# Mutating a minibinder against an Alicyclobacillus thioesterase domain-containing protein

Target sequence: MRFILQPLDQFLGFQYQRLSSARVLILLQLKPIHFNSVGVVHGGIISTMVDVAMSNLVEADENGVQRAVTTDLHTTFVTGATGEMLAAEASIVKQGRRLMYAECEVRNDQDQLVARSVGTFFMKQTE

Starting binder sequence: QEIFSKDFKKKYKDELKELKKKAKKKGLDPEEVVESSFAFYVKTNGNEKLFEKLLKIVLSRLD

Predicted starting complex, target first:
Amino acid sequence: MRFILQPLDQFLGFQYQRLSSARVLILLQLKPIHFNSVGVVHGGIISTMVDVAMSNLVEADENGVQRAVTTDLHTTFVTGATGEMLAAEASIVKQGRRLMYAECEVRNDQDQLVARSVGTFFMKQTE
Amino acid sequence: QEIFSKDFKKKYKDELKELKKKAKKKGLDPEEVVESSFAFYVKTNGNEKLFEKLLKIVLSRLD
Repeated sequence: MRFILQPLDQFLGFQYQRLSSARVLILLQLKPIHFNSVGVVHGGIISTMVDVAMSNLVEADENGVQRAVTTDLHTTFVTGATGEMLAAEASIVKQGRRLMYAECEVRNDQDQLVARSVGTFFMKQTE
Repeated sequence: QEIFSKDFKKKYKDELKELKKKAKKKGLDPEEVVESSFAFYVKTNGNEKLFEKLLKIVLSRLD
């Protein structure tokens, strides 16, 4: 199952692992550039990570272009993220014809919950 | 990258065998799952402790 091809993911260092037809894992090795001024991972990095994870629940087209677009994303930052790695696991909650509801949990390499997210995705018309 | 590929397959032979087995059970292409893990192995660039944590996470989540 093809992943979405986009330069931002490579710039940030995201790695993809499909876990099933309905589950995706995004892995990130933490580097100094990911941290904010208080010494925890920037909330924007985590928000991008969960959006990428949930968007990849839908297989990309043959050119790596996403087939669903984010319409709503809500992330709760549970604790400040530290450690060497983050893992974002996305799961399909409900797959409709036009809308997909998804959730994502972000944990560090000590299995501590860092963030939880839910999102709604609009299924693009196939041409 | 040929040197890293040989070392990767030899060093993690048992883990890769388990990874392929779990991937197949989940209806995934075993070689795609191995390629994803190899990409991260390359990116960790010799930080074997970090890569081994990743591999344990992947194996656990494929259950």

All structures and binding changes described here are computational predictions, not experimental observations.

## 1. K26W and R61K

Binder K26, in helix 1, lay near the like-charged target R23. Binder R61, in helix 3, packed on target L19 and E89, formed a salt bridge with E89 and hydrogen-bonded to R23 through the backbone, although it sat near positive R107.

Under K26W and R61K, predicted affinity went down. The mutant could not be placed reliably on the target. Lysine keeps arginine's charge but lacks its broad guanidinium group, which may have mattered, as may the tryptophan's bulk.

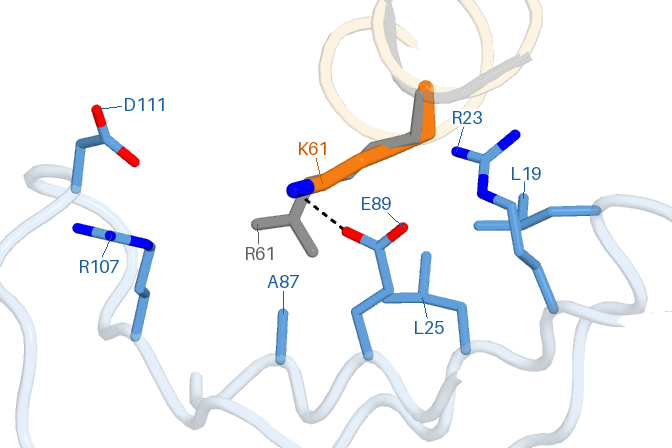
R61K near target L19, R23 and E89, with the old side chain gray, the new one orange and target residues blue. Here and below, any dashes link polar atoms that lie close in one sampled model; the text counts only contacts that most of the models share.

## 2. K26H and F40H

Binder K26 was near target R23, while F40, in helix 2, rested against target Q15, L27, Q29 and M85.

This mutant was predicted to bind about as tightly as the starting design, which remained the current lead. H26 only grazed the target. H40 packed on target Q15 and hydrogen-bonded to Q15, Q17 and the Y16 backbone, perhaps offsetting the lost hydrophobic packing.

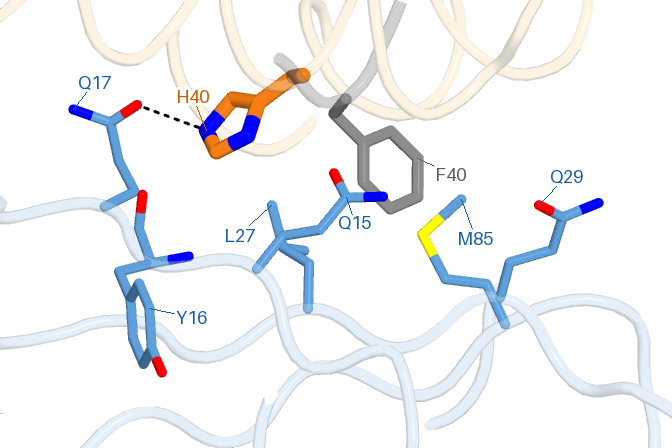
F40H with target Q15, Y16, Q17, L27 and M85.

## 3. I3P and S36R

Binder I3 made no lasting target contact; S36, in helix 2, hydrogen-bonded to the backbone of target Y16.

In this mutant the modelled interaction was strengthened, and it became the current lead. P3 stayed off the interface, while R36 packed on target F3 and Y16. Arginine's long side chain suits aromatic surfaces and was the likelier contributor, though it was not tested alone.

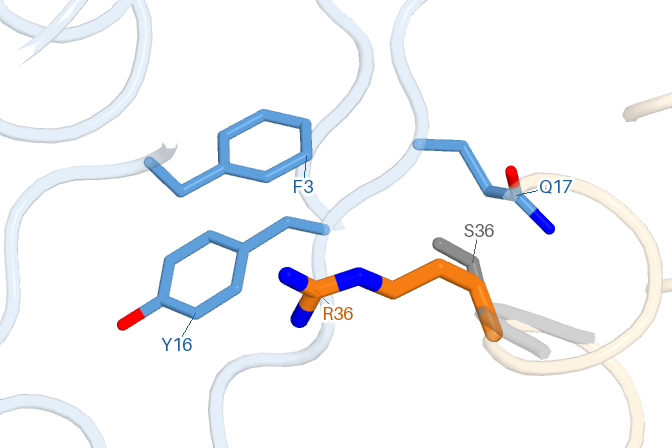
S36R with target F3, Y16 and Q17.

## 4. F40I and K49R

In the current lead, binder F40 packed on target Q15, and K49, in helix 3, had no stable contact.

Following F40I and K49R, the binder was expected to bind more tightly, and both were carried forward. I40 kept the Q15 contact with a smaller side chain, and R49 formed a salt bridge with target E84. That new charge pair plausibly helped, but the two effects were not separated.

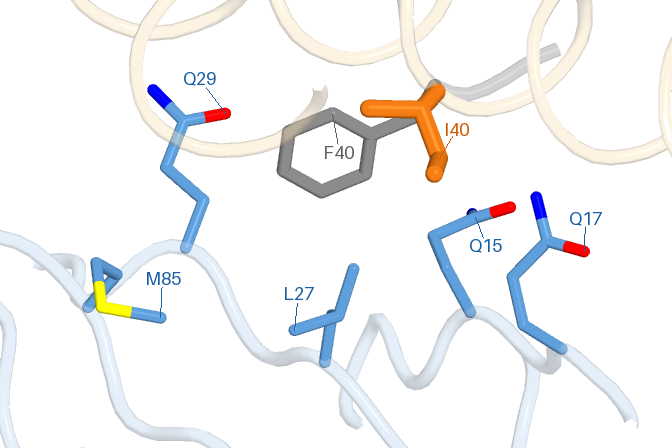
F40I with target Q15, L27, Q29 and M85.

## 5. I40T and R61I

Binder I40 lay against target Q15, and R61 engaged target L19, R23 and E89.

Here predicted binding was far worse, and no dependable complex emerged. Isoleucine cannot form a salt bridge with E89, and threonine offers less nonpolar surface at position 40; either loss could have contributed.

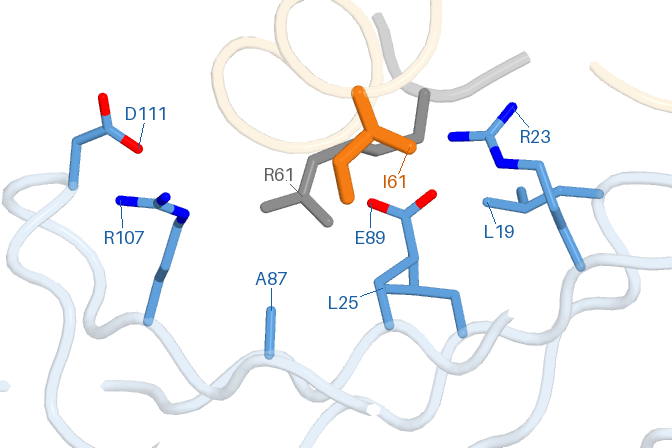
R61I with target L19, R23, E89 and R107.

## 6. L28R and I40M

Binder L28, in the loop after helix 1, packed along target R18, L19 and S20, while I40 touched Q15.

Under these mutations, computed affinity fell sharply. R28 contacted target M1, R18 and S20, but left L19 and brought a positive charge beside R18. M40 packed on target Q15 and L27, so repulsion at position 28 seemed the likelier culprit.

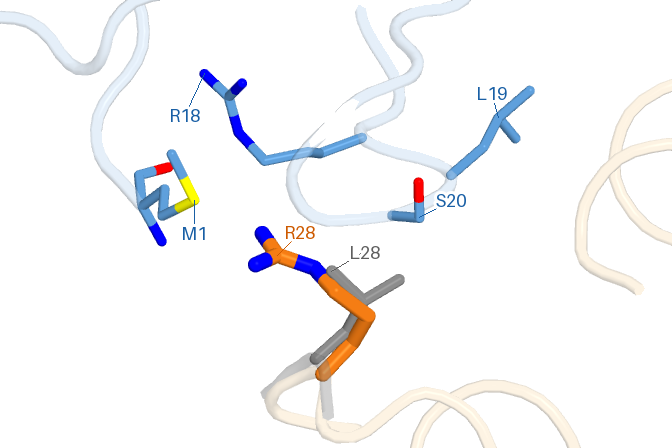
L28R with target M1, R18, L19 and S20.

## 7. T44F and V58I

Binder T44, in helix 2, just brushed target Q29; V58, in helix 3, packed on target Q17.

The mutant was predicted to bind less tightly than the current lead. F44 reached target L27, L28, Q29 and M85, I58 stayed on Q17, and binder K43 gained Q15. However, binder L50, L54 and I57 all lost target M85, suggesting that the new ring displaced useful helix 3 packing.

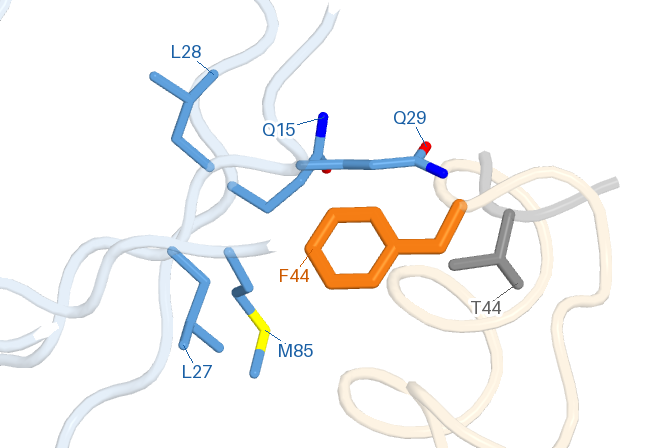
T44F with target L27, L28, Q29 and M85.

## 8. L50V and L62D

Both leucines belonged to binder helix 3: L50 covered target Q29 and M85, and L62 lay on target L19.

In this mutant the modelled interaction was weakened. V50 kept only M85, and D62 left L19, scarcely reaching target R23. Despite some new packing elsewhere, binder L54 lost M85, and K53 lost its salt bridges to target E84 and D109. Shortening both leucines probably unsettled the helix's fit.

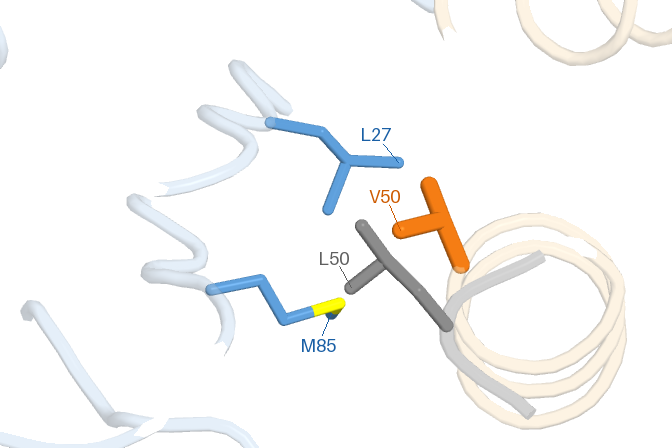
L50V with target L27 and M85, the old binder overlaid on the new pose.

## 9. A39Q and R61E

Binder A39, in helix 2, had only glancing contact with target Q15; R61 was paired with target E89.

Following A39Q and R61E, the binder was expected to bind far less tightly, and its placement became uncertain. Glutamate might have suited nearby target R107, but would repel E89. Every R61 replacement left the pose unresolved, pointing to a need for arginine, although each came with a second mutation.

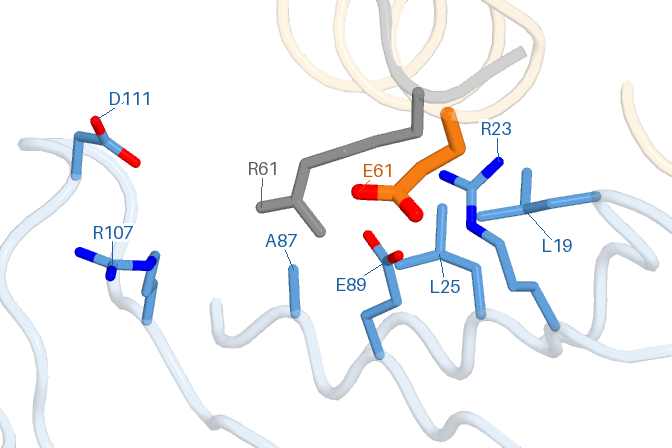
R61E near target E89 and R107, the mutant overlaid on the earlier design's pose.

## 10. T44S and L50T

Binder T44 skimmed target Q29, while L50 packed on Q29 and M85.

The prediction here was worse binding. S44 had no lasting contact, and T50 retained Q29 but lost M85. Binder K43 and K53 picked up target Q15 and M85, respectively, apparently without compensating. Like valine, threonine may have been too short for position 50.

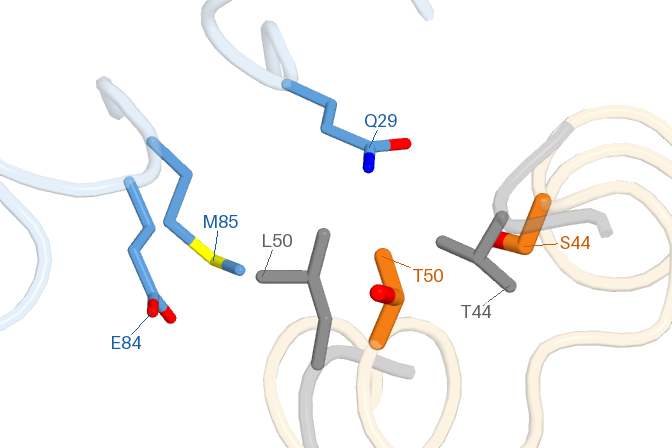
L50T and T44S with target Q29, E84 and M85.

## 11. K26V and V33N

Binder K26 sat near target R23, and V33, in helix 2, lightly touched target Q17.

Under K26V and V33N, predicted affinity dropped. V26 only grazed target L19, and N33 hydrogen-bonded to Q17. Removing a repulsion and adding a hydrogen bond both look favorable, so the contacts did not explain the loss.

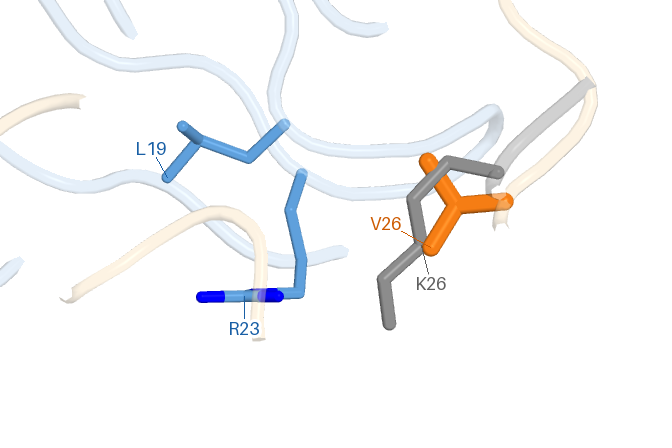
K26V with target L19 and R23.

## 12. L50M

Binder L50 rested on target Q29 and M85.

Taken alone, L50M was predicted to tighten binding, and this mutant became the current lead. M50 packed on target Q29 and E84. Elsewhere, binder E32 hydrogen-bonded to the target M1 backbone, and K43 packed on Q15. The gain belonged to this single mutation, probably because a longer, flexible side chain let the helices settle better.

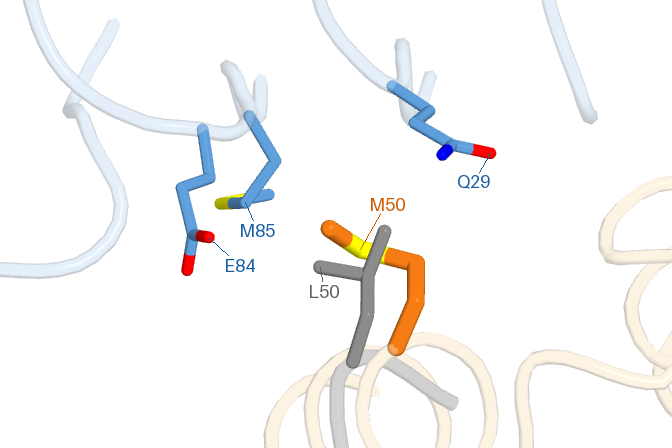
L50M with target Q29, E84 and M85.

## 13. S37T

Binder S37, in helix 2, hydrogen-bonded to target Q17.

In the S37T mutant the modelled interaction was about as strong as before, and serine was retained. Threonine made the same hydrogen bond, so its extra methyl group apparently added little.

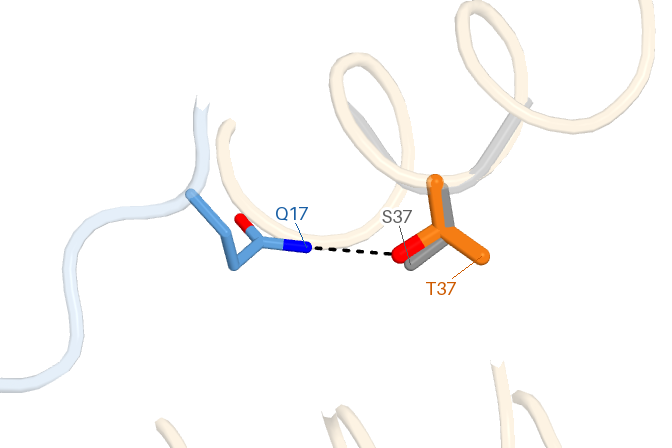
S37T with target Q17.

## 14. K26P and D63E

Binder K26 lay near target R23, which the terminal D63 only just reached.

Following K26P and D63E, the binder was expected to bind less tightly. P26 brushed target S21, and E63 remained marginal. Binder K25 gained a hydrogen bond to the target L19 backbone, while R36 shifted from Q17 to Y16. Proline lacks a backbone NH and may have distorted the end of helix 1.

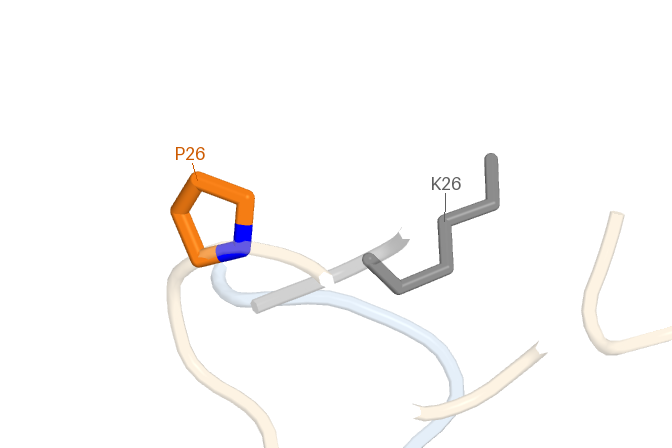
K26P, the old binder overlaid on the new pose, with no target residue near enough to draw.

## 15. R36Y and K53Y

In the current lead, binder R36 packed on target F3 and Q17. Binder K53, in helix 3, formed salt bridges with target E84 and D109.

Predicted binding was much worse, with no reliable bound arrangement. Tyrosine cannot pair by charge with those acidic residues, a plausible cause, though the loss of R36 could also have counted.

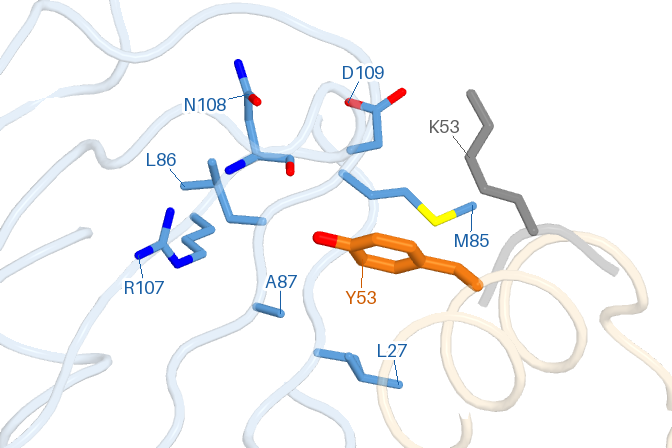
K53Y with target M85, R107 and D109.

## 16. N47K and L62A

Binder N47, in the loop before helix 3, grazed target Q29; L62 packed on target L19.

Under these mutations, computed affinity fell steeply. K47 made no stable contact, and A62 hardly reached L19. Binder K26 gained target S20, but R36 lost packing on Q17, and K53 on D109. Together with L62D, this suggested that L19 needed a substantial hydrophobic partner.

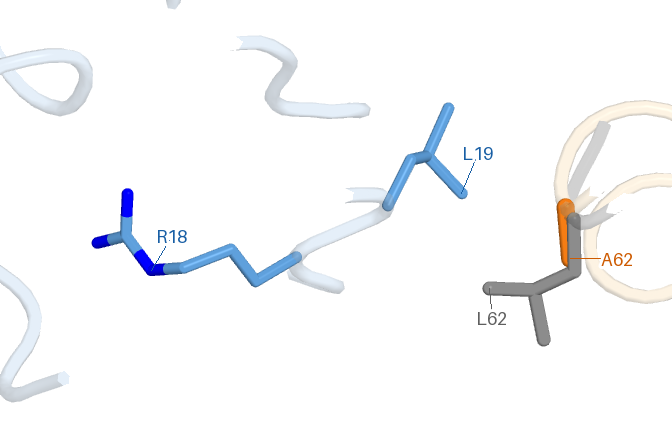
L62A with target R18 and L19.

## 17. K26N and N47D

Binder K26 still sat near positive target R23, and N47 lay at the edge of target Q29.

This mutant was predicted to bind more tightly and became the current lead. N26 hydrogen-bonded to the target L19 backbone, while D47 remained peripheral. Other uncharged replacements of K26 had brought no gain in their pairings, so the hydrogen bond may have mattered more than charge removal. A contribution from D47 could not be excluded.

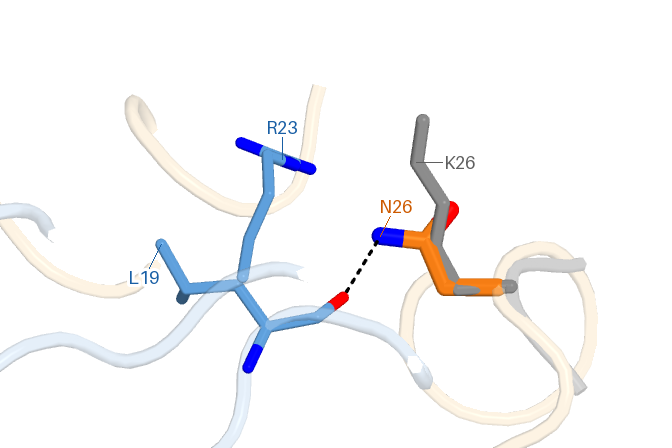
K26N with target L19 and R23.

## 18. T44F and V58I

This pair was repeated on the current lead, where binder T44 skimmed target Q29 and V58 packed on Q17.

The modelled interaction was again weakened. F44 packed on target Q29 and M85, I58 on Q17 and L27, and binder M50 and I57 gained packing too. Yet binder N26 and E32 lost their hydrogen bonds to the target backbone, and R36 lost target F3. Added bulk may have shifted the binder away from those anchors.

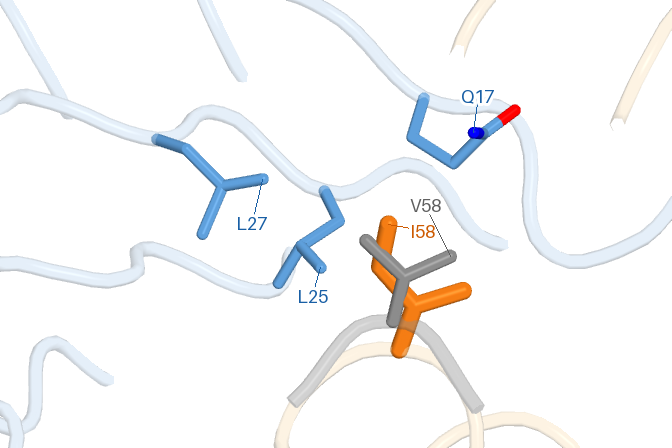
V58I with target Q17, L25 and L27.

## What this target wants from a binder

The best design was mutant 17, carrying I3P, K26N, S36R, F40I, N47D, K49R and L50M. It had a confidently modelled interface and was predicted to bind far better than the starting design.

Final binder sequence: QEPFSKDFKKKYKDELKELKKKAKKNGLDPEEVVERSFAIYVKTNGDERMFEKLLKIVLSRLD

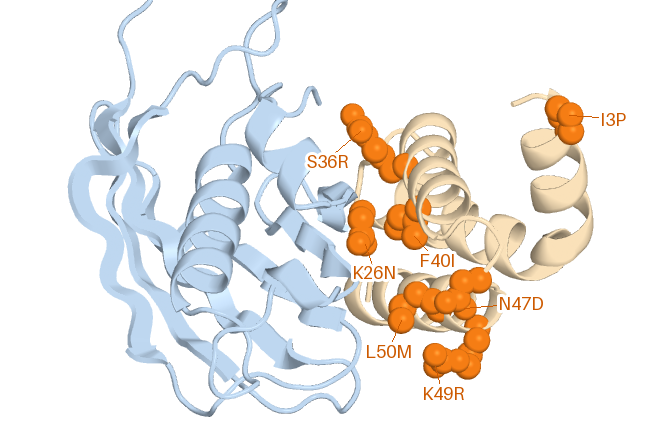
The whole final complex, with the target pale blue, the binder pale orange and the side chains changed from the start as orange spheres.

The predictions favored nonpolar packing across the target's strands: binder L28 and L62 on target L19, I40 on Q15, V58 on Q17, and L54 and I57 around M85. At binder position 50, flexible methionine beside target Q29 and E84 was the only improvement traced to one mutation.

They also favored positive side chains facing the target's acids: binder R61 at E89, K53 at E84 and D109, and R49 at E84. Binder N26 and E32 supplied hydrogen bonds to the target backbone, serine or threonine at 37 bonded to target Q17, and R36 covered target F3.

Judging mostly from paired mutations, the predictions argued against replacing binder R61 or K53, shortening positions 50 or 62, placing a positive charge beside target R18, and enlarging positions 44 and 58 together.